# Fitting a nanobody around a phenylalanine

A phenylalanine on a strand of our target, a DinB-like domain-containing protein, offered its flat, greasy ring to a cluster of side chains from a 115-residue nanobody.

Target sequence, possibly one domain of the protein: MKDLYIDKNMNPQVAILYATVTDTFKRLQKLVEGTDEKELSFKGTENNENSIGQLLQHLAVVDLHWVYRLKGEPVPLALDNIYGPMLNEAGELPSLRKHTLQQLMQDYEAVQHMFYEECMKLTENDLTREVFYEKGENATIRWGIWHIADHNRYHQAHISQLRKLYRARMHTR

Starting nanobody: QVQLVESGGGLVQAGGSLRLSCAASGFDDGDYIVYWYRQAPGKEREWVAAINWKTGLGEYADSVKGRFTISRDNAKNTVYLQMNSLKPEDTAVYYCYVKYYGKYWGQGTQVTVSA

The two are predicted to dock like this:
Amino acid sequence: MKDLYIDKNMNPQVAILYATVTDTFKRLQKLVEGTDEKELSFKGTENNENSIGQLLQHLAVVDLHWVYRLKGEPVPLALDNIYGPMLNEAGELPSLRKHTLQQLMQDYEAVQHMFYEECMKLTENDLTREVFYEKGENATIRWGIWHIADHNRYHQAHISQLRKLYRARMHTR
Amino acid sequence: QVQLVESGGGLVQAGGSLRLSCAASGFDDGDYIVYWYRQAPGKEREWVAAINWKTGLGEYADSVKGRFTISRDNAKNTVYLQMNSLKPEDTAVYYCYVKYYGKYWGQGTQVTVSA
């Protein structure tokens, strides 16, 4: 039976939004299962796409920023150094910092745990609080939590396509 | 190139006020948040306040809420930090900072709050 897991210790509206994020993360884990270092670094047949590894790294960094937006604080400088920037100076996804699926998912799982801890603290009144977003915009916390799931699903389409292309490449030897 | 120049630091007695300025240049019309950080001797830099340049929304560290106000003057490309009810623990070098694809720090301005 398909259903969302609702954490009874969270505010009910937060718990529904949180459950969309955790369901999406579980689907991502299954989607990337079994990718080795060659597949993780594959940038498409014309070498002009972001690789699966770059996308996993990107998702972790974006979600880390949402964790700190929920807190009303910038990402601490020490964590910025560990996770790296969201984009490089050319406005592109940064080069891959870690090269195995285990390492990349370890970083992302740490961010998921931070996100859980912040969601446990949110009240219903917090959901309409404005926080900084991108391109000079603000966002509400509830929009931001929804966007974590939406943004992850968006990149899952890219990851799925890269896996298809990589399998086709391997078939032609 | 992003350039940040802080000014307005000085010596003030506890309970007094100072206004810091951060003159910013080299930004495009894109997204940016201007941050104030501070660093006391022997400590790591800590966040103080931030402002969304486009919307004027401000955020504050708990230690300064209600005492500090961040604001902007877009005509002068300047961000201000109004610091009221200053305490000796506010003594630090204050830096403005912008995270725009890289890390851009000003050189800092010293604030000293005497007891």

Numbering runs sequentially along each chain, without an antibody scheme. All structures and binding outcomes here came from computation, and none was measured.

That ring was the target's Phe132, surrounded by the nanobody's first two binding loops, CDR1 and CDR2. The third, CDR3, reached the target's helical Asp80 and Asn81, while the framework rested on its Pro74 and Leu77. Each round added nanobody mutations to the baseline, the best design so far.

## The Phe132 strand and the Asp80 helix

Introduced together in round 1, asparagine 52 to glutamine and tyrosine 101 to serine gave a far lower predicted affinity. In CDR2, Asn52 had touched the target's Phe132 and hydrogen-bonded to its Asn138 and the backbone of Gly136 and Glu137. In CDR3, Tyr101 had rested on the target's Gly91. The variant could not be placed reliably, but glutamine's extra carbon may have pushed the amide out of register.

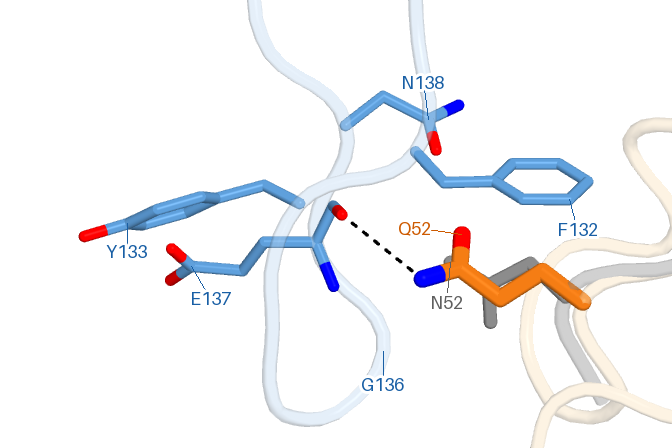
Asparagine 52 to glutamine near Phe132, Gly136, Glu137 and Asn138, with the old side chain gray, the new one orange and the target blue. Only one of the repeated predictions is pictured each time, with dashes for its possible hydrogen bonds; the text follows the consensus of the predictions, so the two can differ.

Following glutamate 59 to glutamine, lysine 99 to arginine and lysine 103 to arginine in round 2, the nanobody was predicted to bind more tightly. CDR2's Gln59 still met the target's Gly72 and Phe132. In CDR3, Arg99 kept the salt bridge to the target's Asp80 and traded a hydrogen bond with His65 for contact with Pro85. Arg103 still bonded to the target's Asn81 and added a salt bridge and backbone hydrogen bond to Asp80. Arginine's branched tip can serve several partners, which may have helped. All three mutations entered the baseline.

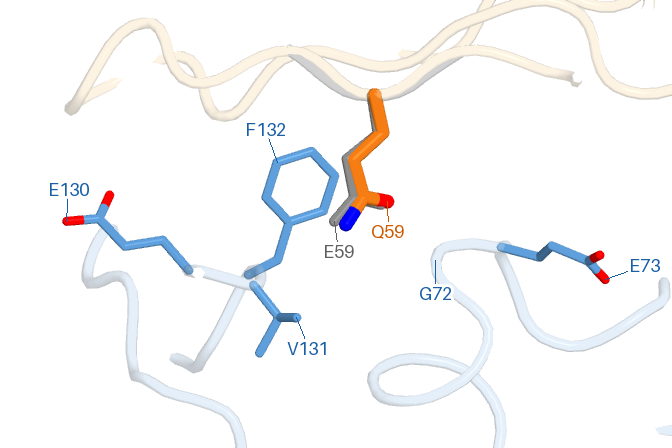
Glutamate 59 to glutamine beside the target's Gly72, Glu73 and Phe132.

Round 3 changed aspartate 31 to valine and asparagine 52 to arginine, and a severe impairment of modelled binding followed. CDR1's Asp31 had lain against the target's Lys135, whose charge valine cannot complement. Arginine was probably too long for Asn52's hydrogen bonds, though no trustworthy pose emerged to check this.

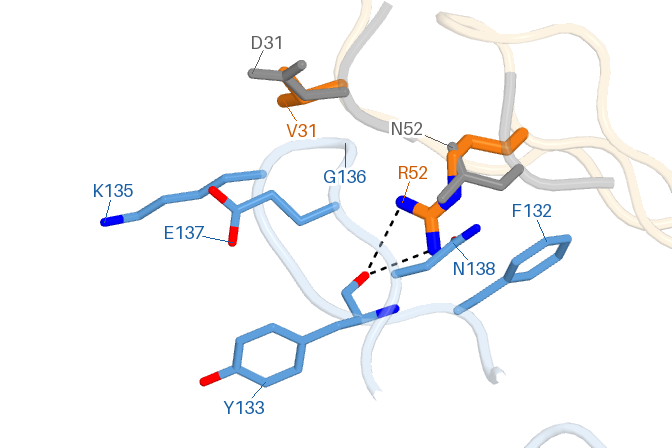
Asparagine 52 to arginine and aspartate 31 to valine by the target's Phe132, Lys135 and Asn138.

## The Glu89 loop and Leu77

Round 4's variant, tyrosine 101 to serine with glycine 102 to asparagine, gained predicted affinity. In this baseline, Tyr101 had touched the target's Leu87, Glu89 and Gly91, whereas the smaller serine nestled against Asn88 and Glu89. Gly102 had lacked a steady partner, but asparagine's amide hydrogen-bonded to the target's Glu89. Both mutations were kept. Serine's acceptance here cast more suspicion on Gln52 in round 1.

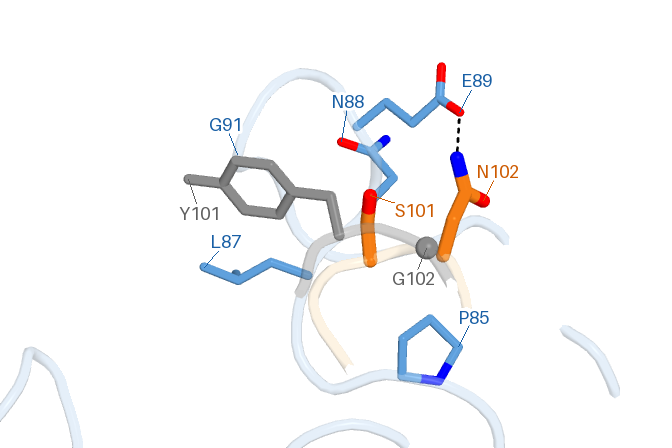
Tyrosine 101 to serine and glycine 102 to asparagine facing the target's Leu87, Asn88 and Glu89.

With isoleucine 51 to leucine and tyrosine 97 to isoleucine applied in round 5, predicted binding was greatly reduced. Position 51 in CDR2 only grazed the target's Phe132 either way. At the base of CDR3, Tyr97 had leaned on the target's Leu77, which the shorter isoleucine no longer held. Arg99 also left the target's Pro85, and Ser101 left Asn88 and Glu89, suggesting that the ring supported the loop.

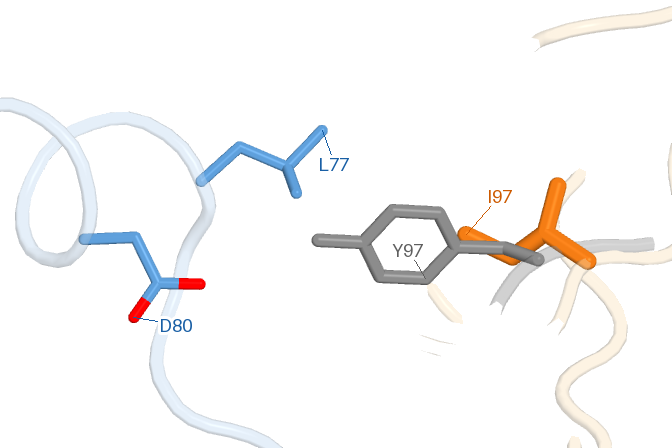
Tyrosine 97 to isoleucine near the target's Leu77 and Asp80.

## The rim of Phe132

In round 6, isoleucine 51 to alanine and leucine 57 to arginine gave a much weaker computed affinity. Ala51 lost the faint touch on the target's Phe132. CDR2's Leu57 had covered the target's Glu130, Val131, Phe132 and Asn138, but arginine retained only Phe132. Asn52 also lost its bonds to the target's Glu137 and Asn138. A compact hydrophobe seemed to suit this surface better than a long, charged chain.

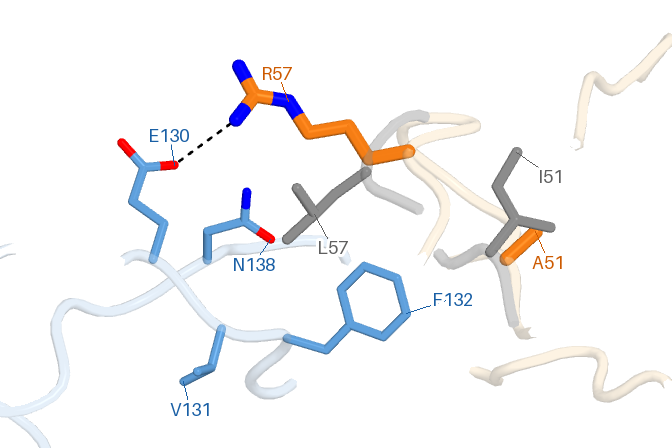
Leucine 57 to arginine and isoleucine 51 to alanine by the target's Glu130, Val131, Phe132 and Asn138.

After isoleucine 33 to tyrosine and glutamine 59 to histidine in round 7, the nanobody was expected to bind far less tightly. Both original residues, Ile33 in CDR1 and Gln59 in CDR2, had bordered the target's Phe132. Two added rings may have crowded it, but the model found no convincing arrangement.

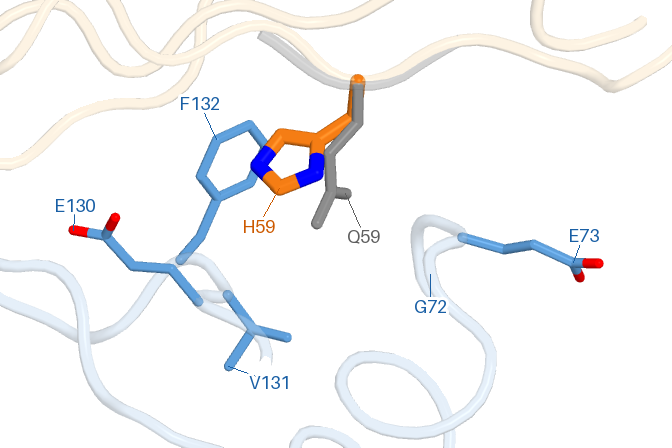
Glutamine 59 to histidine, with the variant laid onto the earlier pose, near the target's Gly72 and Phe132.

## Pro74, Leu77 and the neighboring loops

Round 8 changed tyrosine 35 to phenylalanine, tyrosine 97 to glycine and tyrosine 100 to glutamine, and predicted binding fell steeply. CDR1's Phe35 still rested on the target's Pro74, but Gly97 had no side chain to offer Leu77, and Gln100 lost a marginal contact with Pro85. The pose shifted, and framework Tyr37 also came off the target's Leu77, plausibly because its aromatic neighbor was gone.

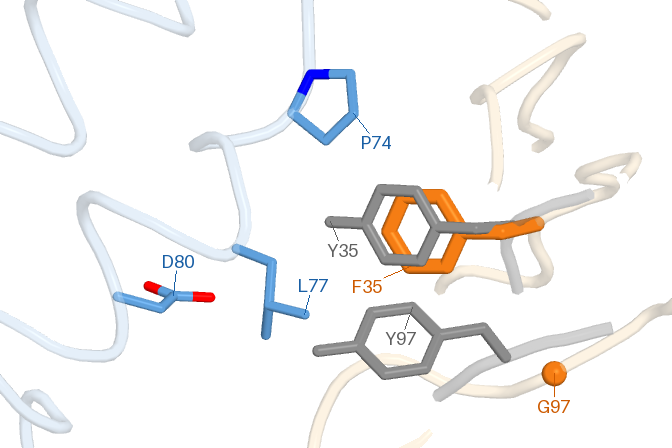
Tyrosine 35 to phenylalanine and tyrosine 97 to glycine by the target's Pro74, Leu77 and Asp80.

The variant in round 9, tyrosine 97 to leucine with asparagine 102 to threonine, lost predicted affinity. Leu97 fell out of contact with the target's Leu77, and Thr102 gave up the bond to Glu89. Arg99 and Ser101 lost the same contacts as in round 5, hinting that greasiness could not replace the ring's reach.

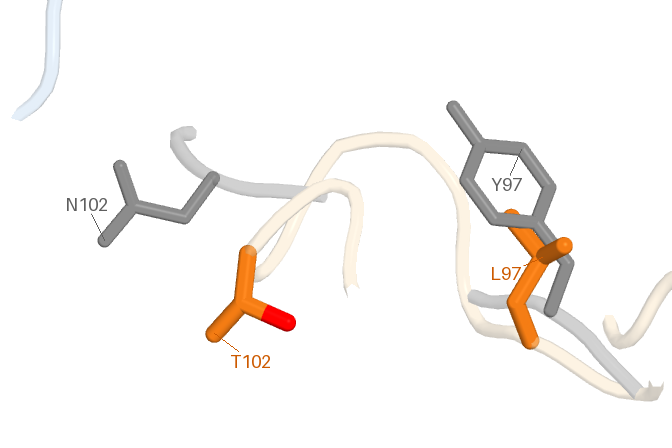
Asparagine 102 to threonine and tyrosine 97 to leucine, with the old binder laid onto the new pose and no target residue close enough to draw.

## Along CDR2 and CDR3

With tyrosine 35 to phenylalanine and threonine 55 to alanine applied in round 10, modelled binding dropped sharply. Phe35 again kept the target's Pro74. CDR2's Thr55 had hydrogen-bonded to the target's Asn138, whereas alanine, lacking a hydroxyl, merely brushed it. That bond may have mattered, although both mutations removed a hydroxyl.

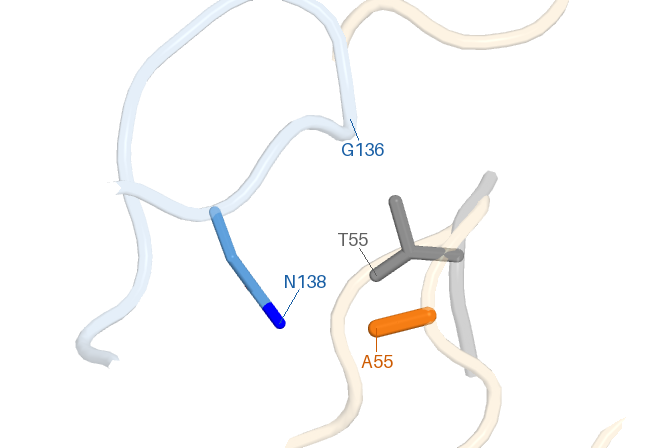
Threonine 55 to alanine beside the target's Gly136 and Asn138.

Introduced in round 11, tyrosine 35 to phenylalanine and leucine 57 to tyrosine left predicted affinity badly compromised, with no dependable pose. Tyrosine may have been too bulky for leucine's place against the target's Val131 and Phe132. Phe35 also remained suspect, having appeared only in much weaker predictions, though never alone.

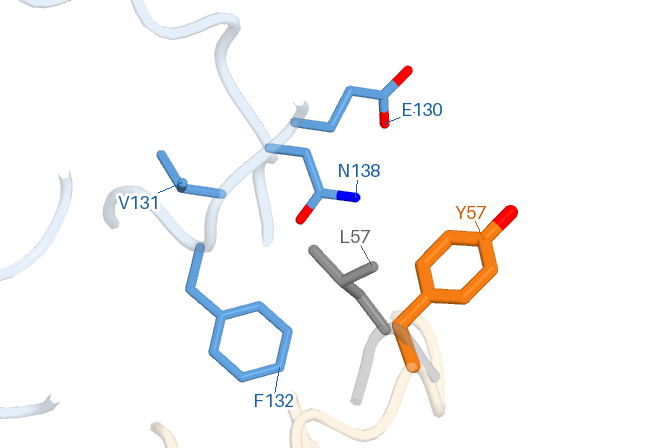
Leucine 57 to tyrosine by the target's Glu130, Val131, Phe132 and Asn138.

Following glycine 58 to threonine and tyrosine 100 to aspartate in round 12, the nanobody was expected to bind more tightly. CDR2's Thr58 gained only a glancing touch on the target's Phe132, and Asp100 skimmed Pro85 as tyrosine had. These contacts did not explain the result. Both mutations joined the baseline.

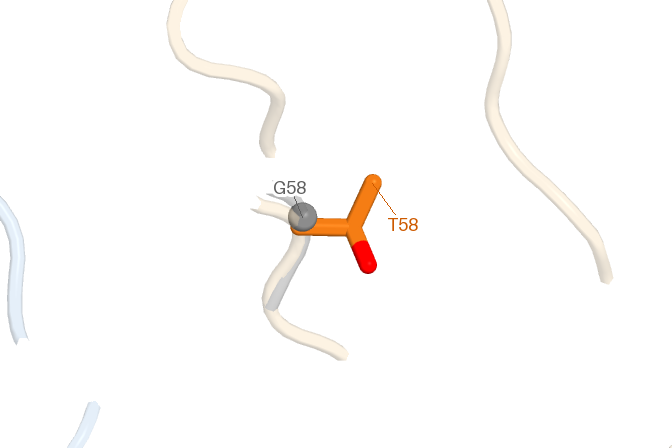
Glycine 58 to threonine, with no target residue near enough to draw.

Round 13 changed arginine 99 to lysine and arginine 103 to isoleucine, and predicted binding was impaired. Lys99 kept the salt bridge to the target's Asp80 but lost Pro85. Nonpolar Ile103 could bond with neither Asp80 nor Asn81 on the target. Asn102's bond to the target's Glu89 also disappeared, so the arginines may have steadied the loop.

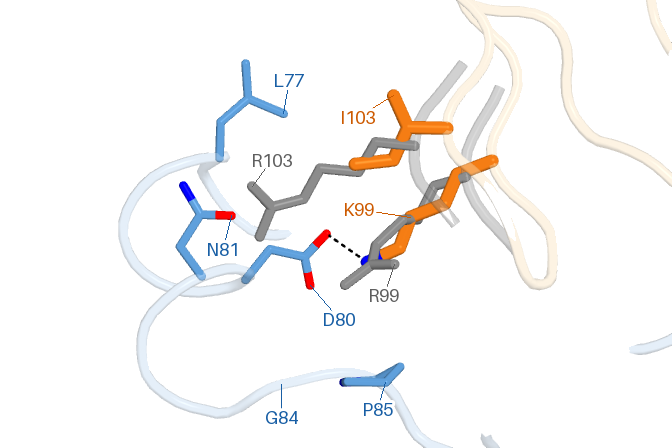
Arginine 99 to lysine and arginine 103 to isoleucine facing the target's Asp80, Asn81 and Pro85.

## Packing against Phe132

Round 14's variant, alanine 50 to glycine with aspartate 100 to tryptophan, lost computed affinity. CDR2's Ala50 had pressed its methyl group against the target's Phe132, and glycine probably left a gap. Despite its size, Trp100 scarcely reached the target's Pro85.

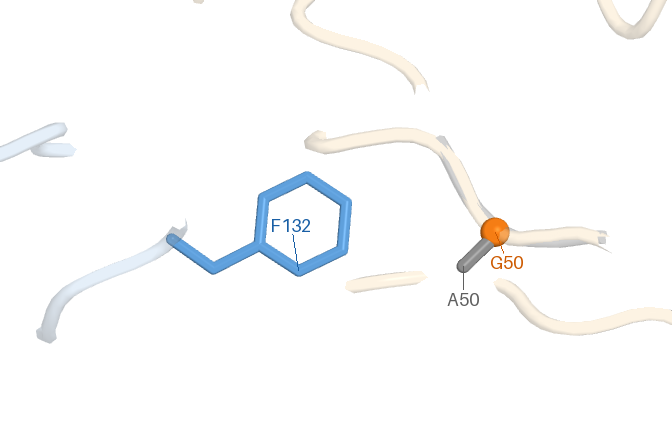
Alanine 50 to glycine beside the target's Phe132.

With isoleucine 33 to glutamate, asparagine 52 to glutamine and arginine 99 to tyrosine applied in round 15, expected binding was greatly reduced. Glu33 put a charge against the target's nonpolar Phe132. Gln52 still touched that ring but made none of asparagine's hydrogen bonds, as suspected in round 1. Uncharged Tyr99 forfeited the salt bridge to the target's Asp80. Any of these could have contributed.

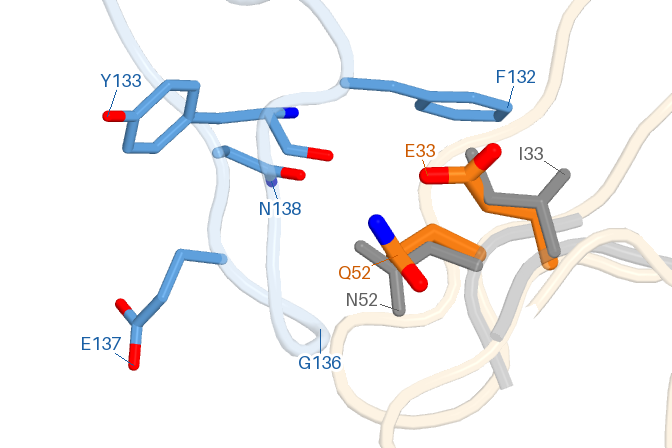
Asparagine 52 to glutamine and isoleucine 33 to glutamate by the target's Phe132, Gly136, Glu137 and Asn138.

## What this target wants

The best design came from round 12, carrying Thr58, Gln59, Arg99, Asp100, Ser101, Asn102 and Arg103. It was predicted to bind far better than the start, through a confidently modelled interface.

Final nanobody: QVQLVESGGGLVQAGGSLRLSCAASGFDDGDYIVYWYRQAPGKEREWVAAINWKTGLTQYADSVKGRFTISRDNAKNTVYLQMNSLKPEDTAVYYCYVRDSNRYWGQGTQVTVSA

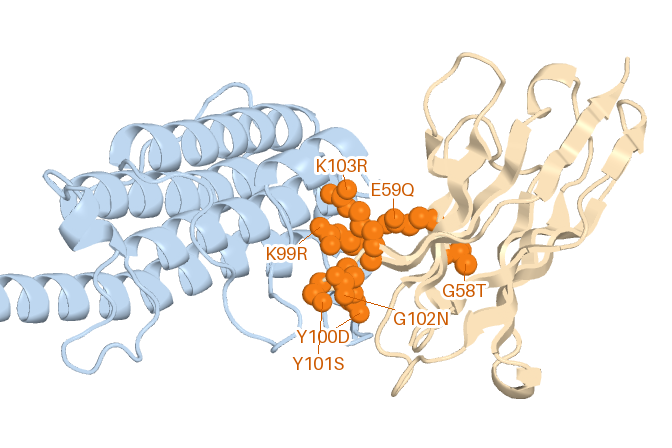
The final complex, with the target pale blue, the nanobody pale orange and side chains that differ from the start as orange spheres.

Since mutations always came in groups, single-residue lessons remain inferences. The predictions favored compact hydrophobes, Ile33, Ala50 and Leu57, around the target's Phe132, with short polar Asn52 and Thr55 bonding to its Asn138. They favored aromatic Tyr35, Tyr37, Trp47, Tyr97 and Trp105 over the target's Pro74 and Leu77. In CDR3, they favored Arg99 and Arg103 at the target's Asp80, and small polar Ser101 and Asn102 at its Glu89.

They argued against crowding the target's Phe132 or placing charge on it and, in the nanobody, against lengthening Asn52, removing Tyr97's ring, stripping the hydroxyls at 35 and 55, or giving up the positive charges at 99 and 103.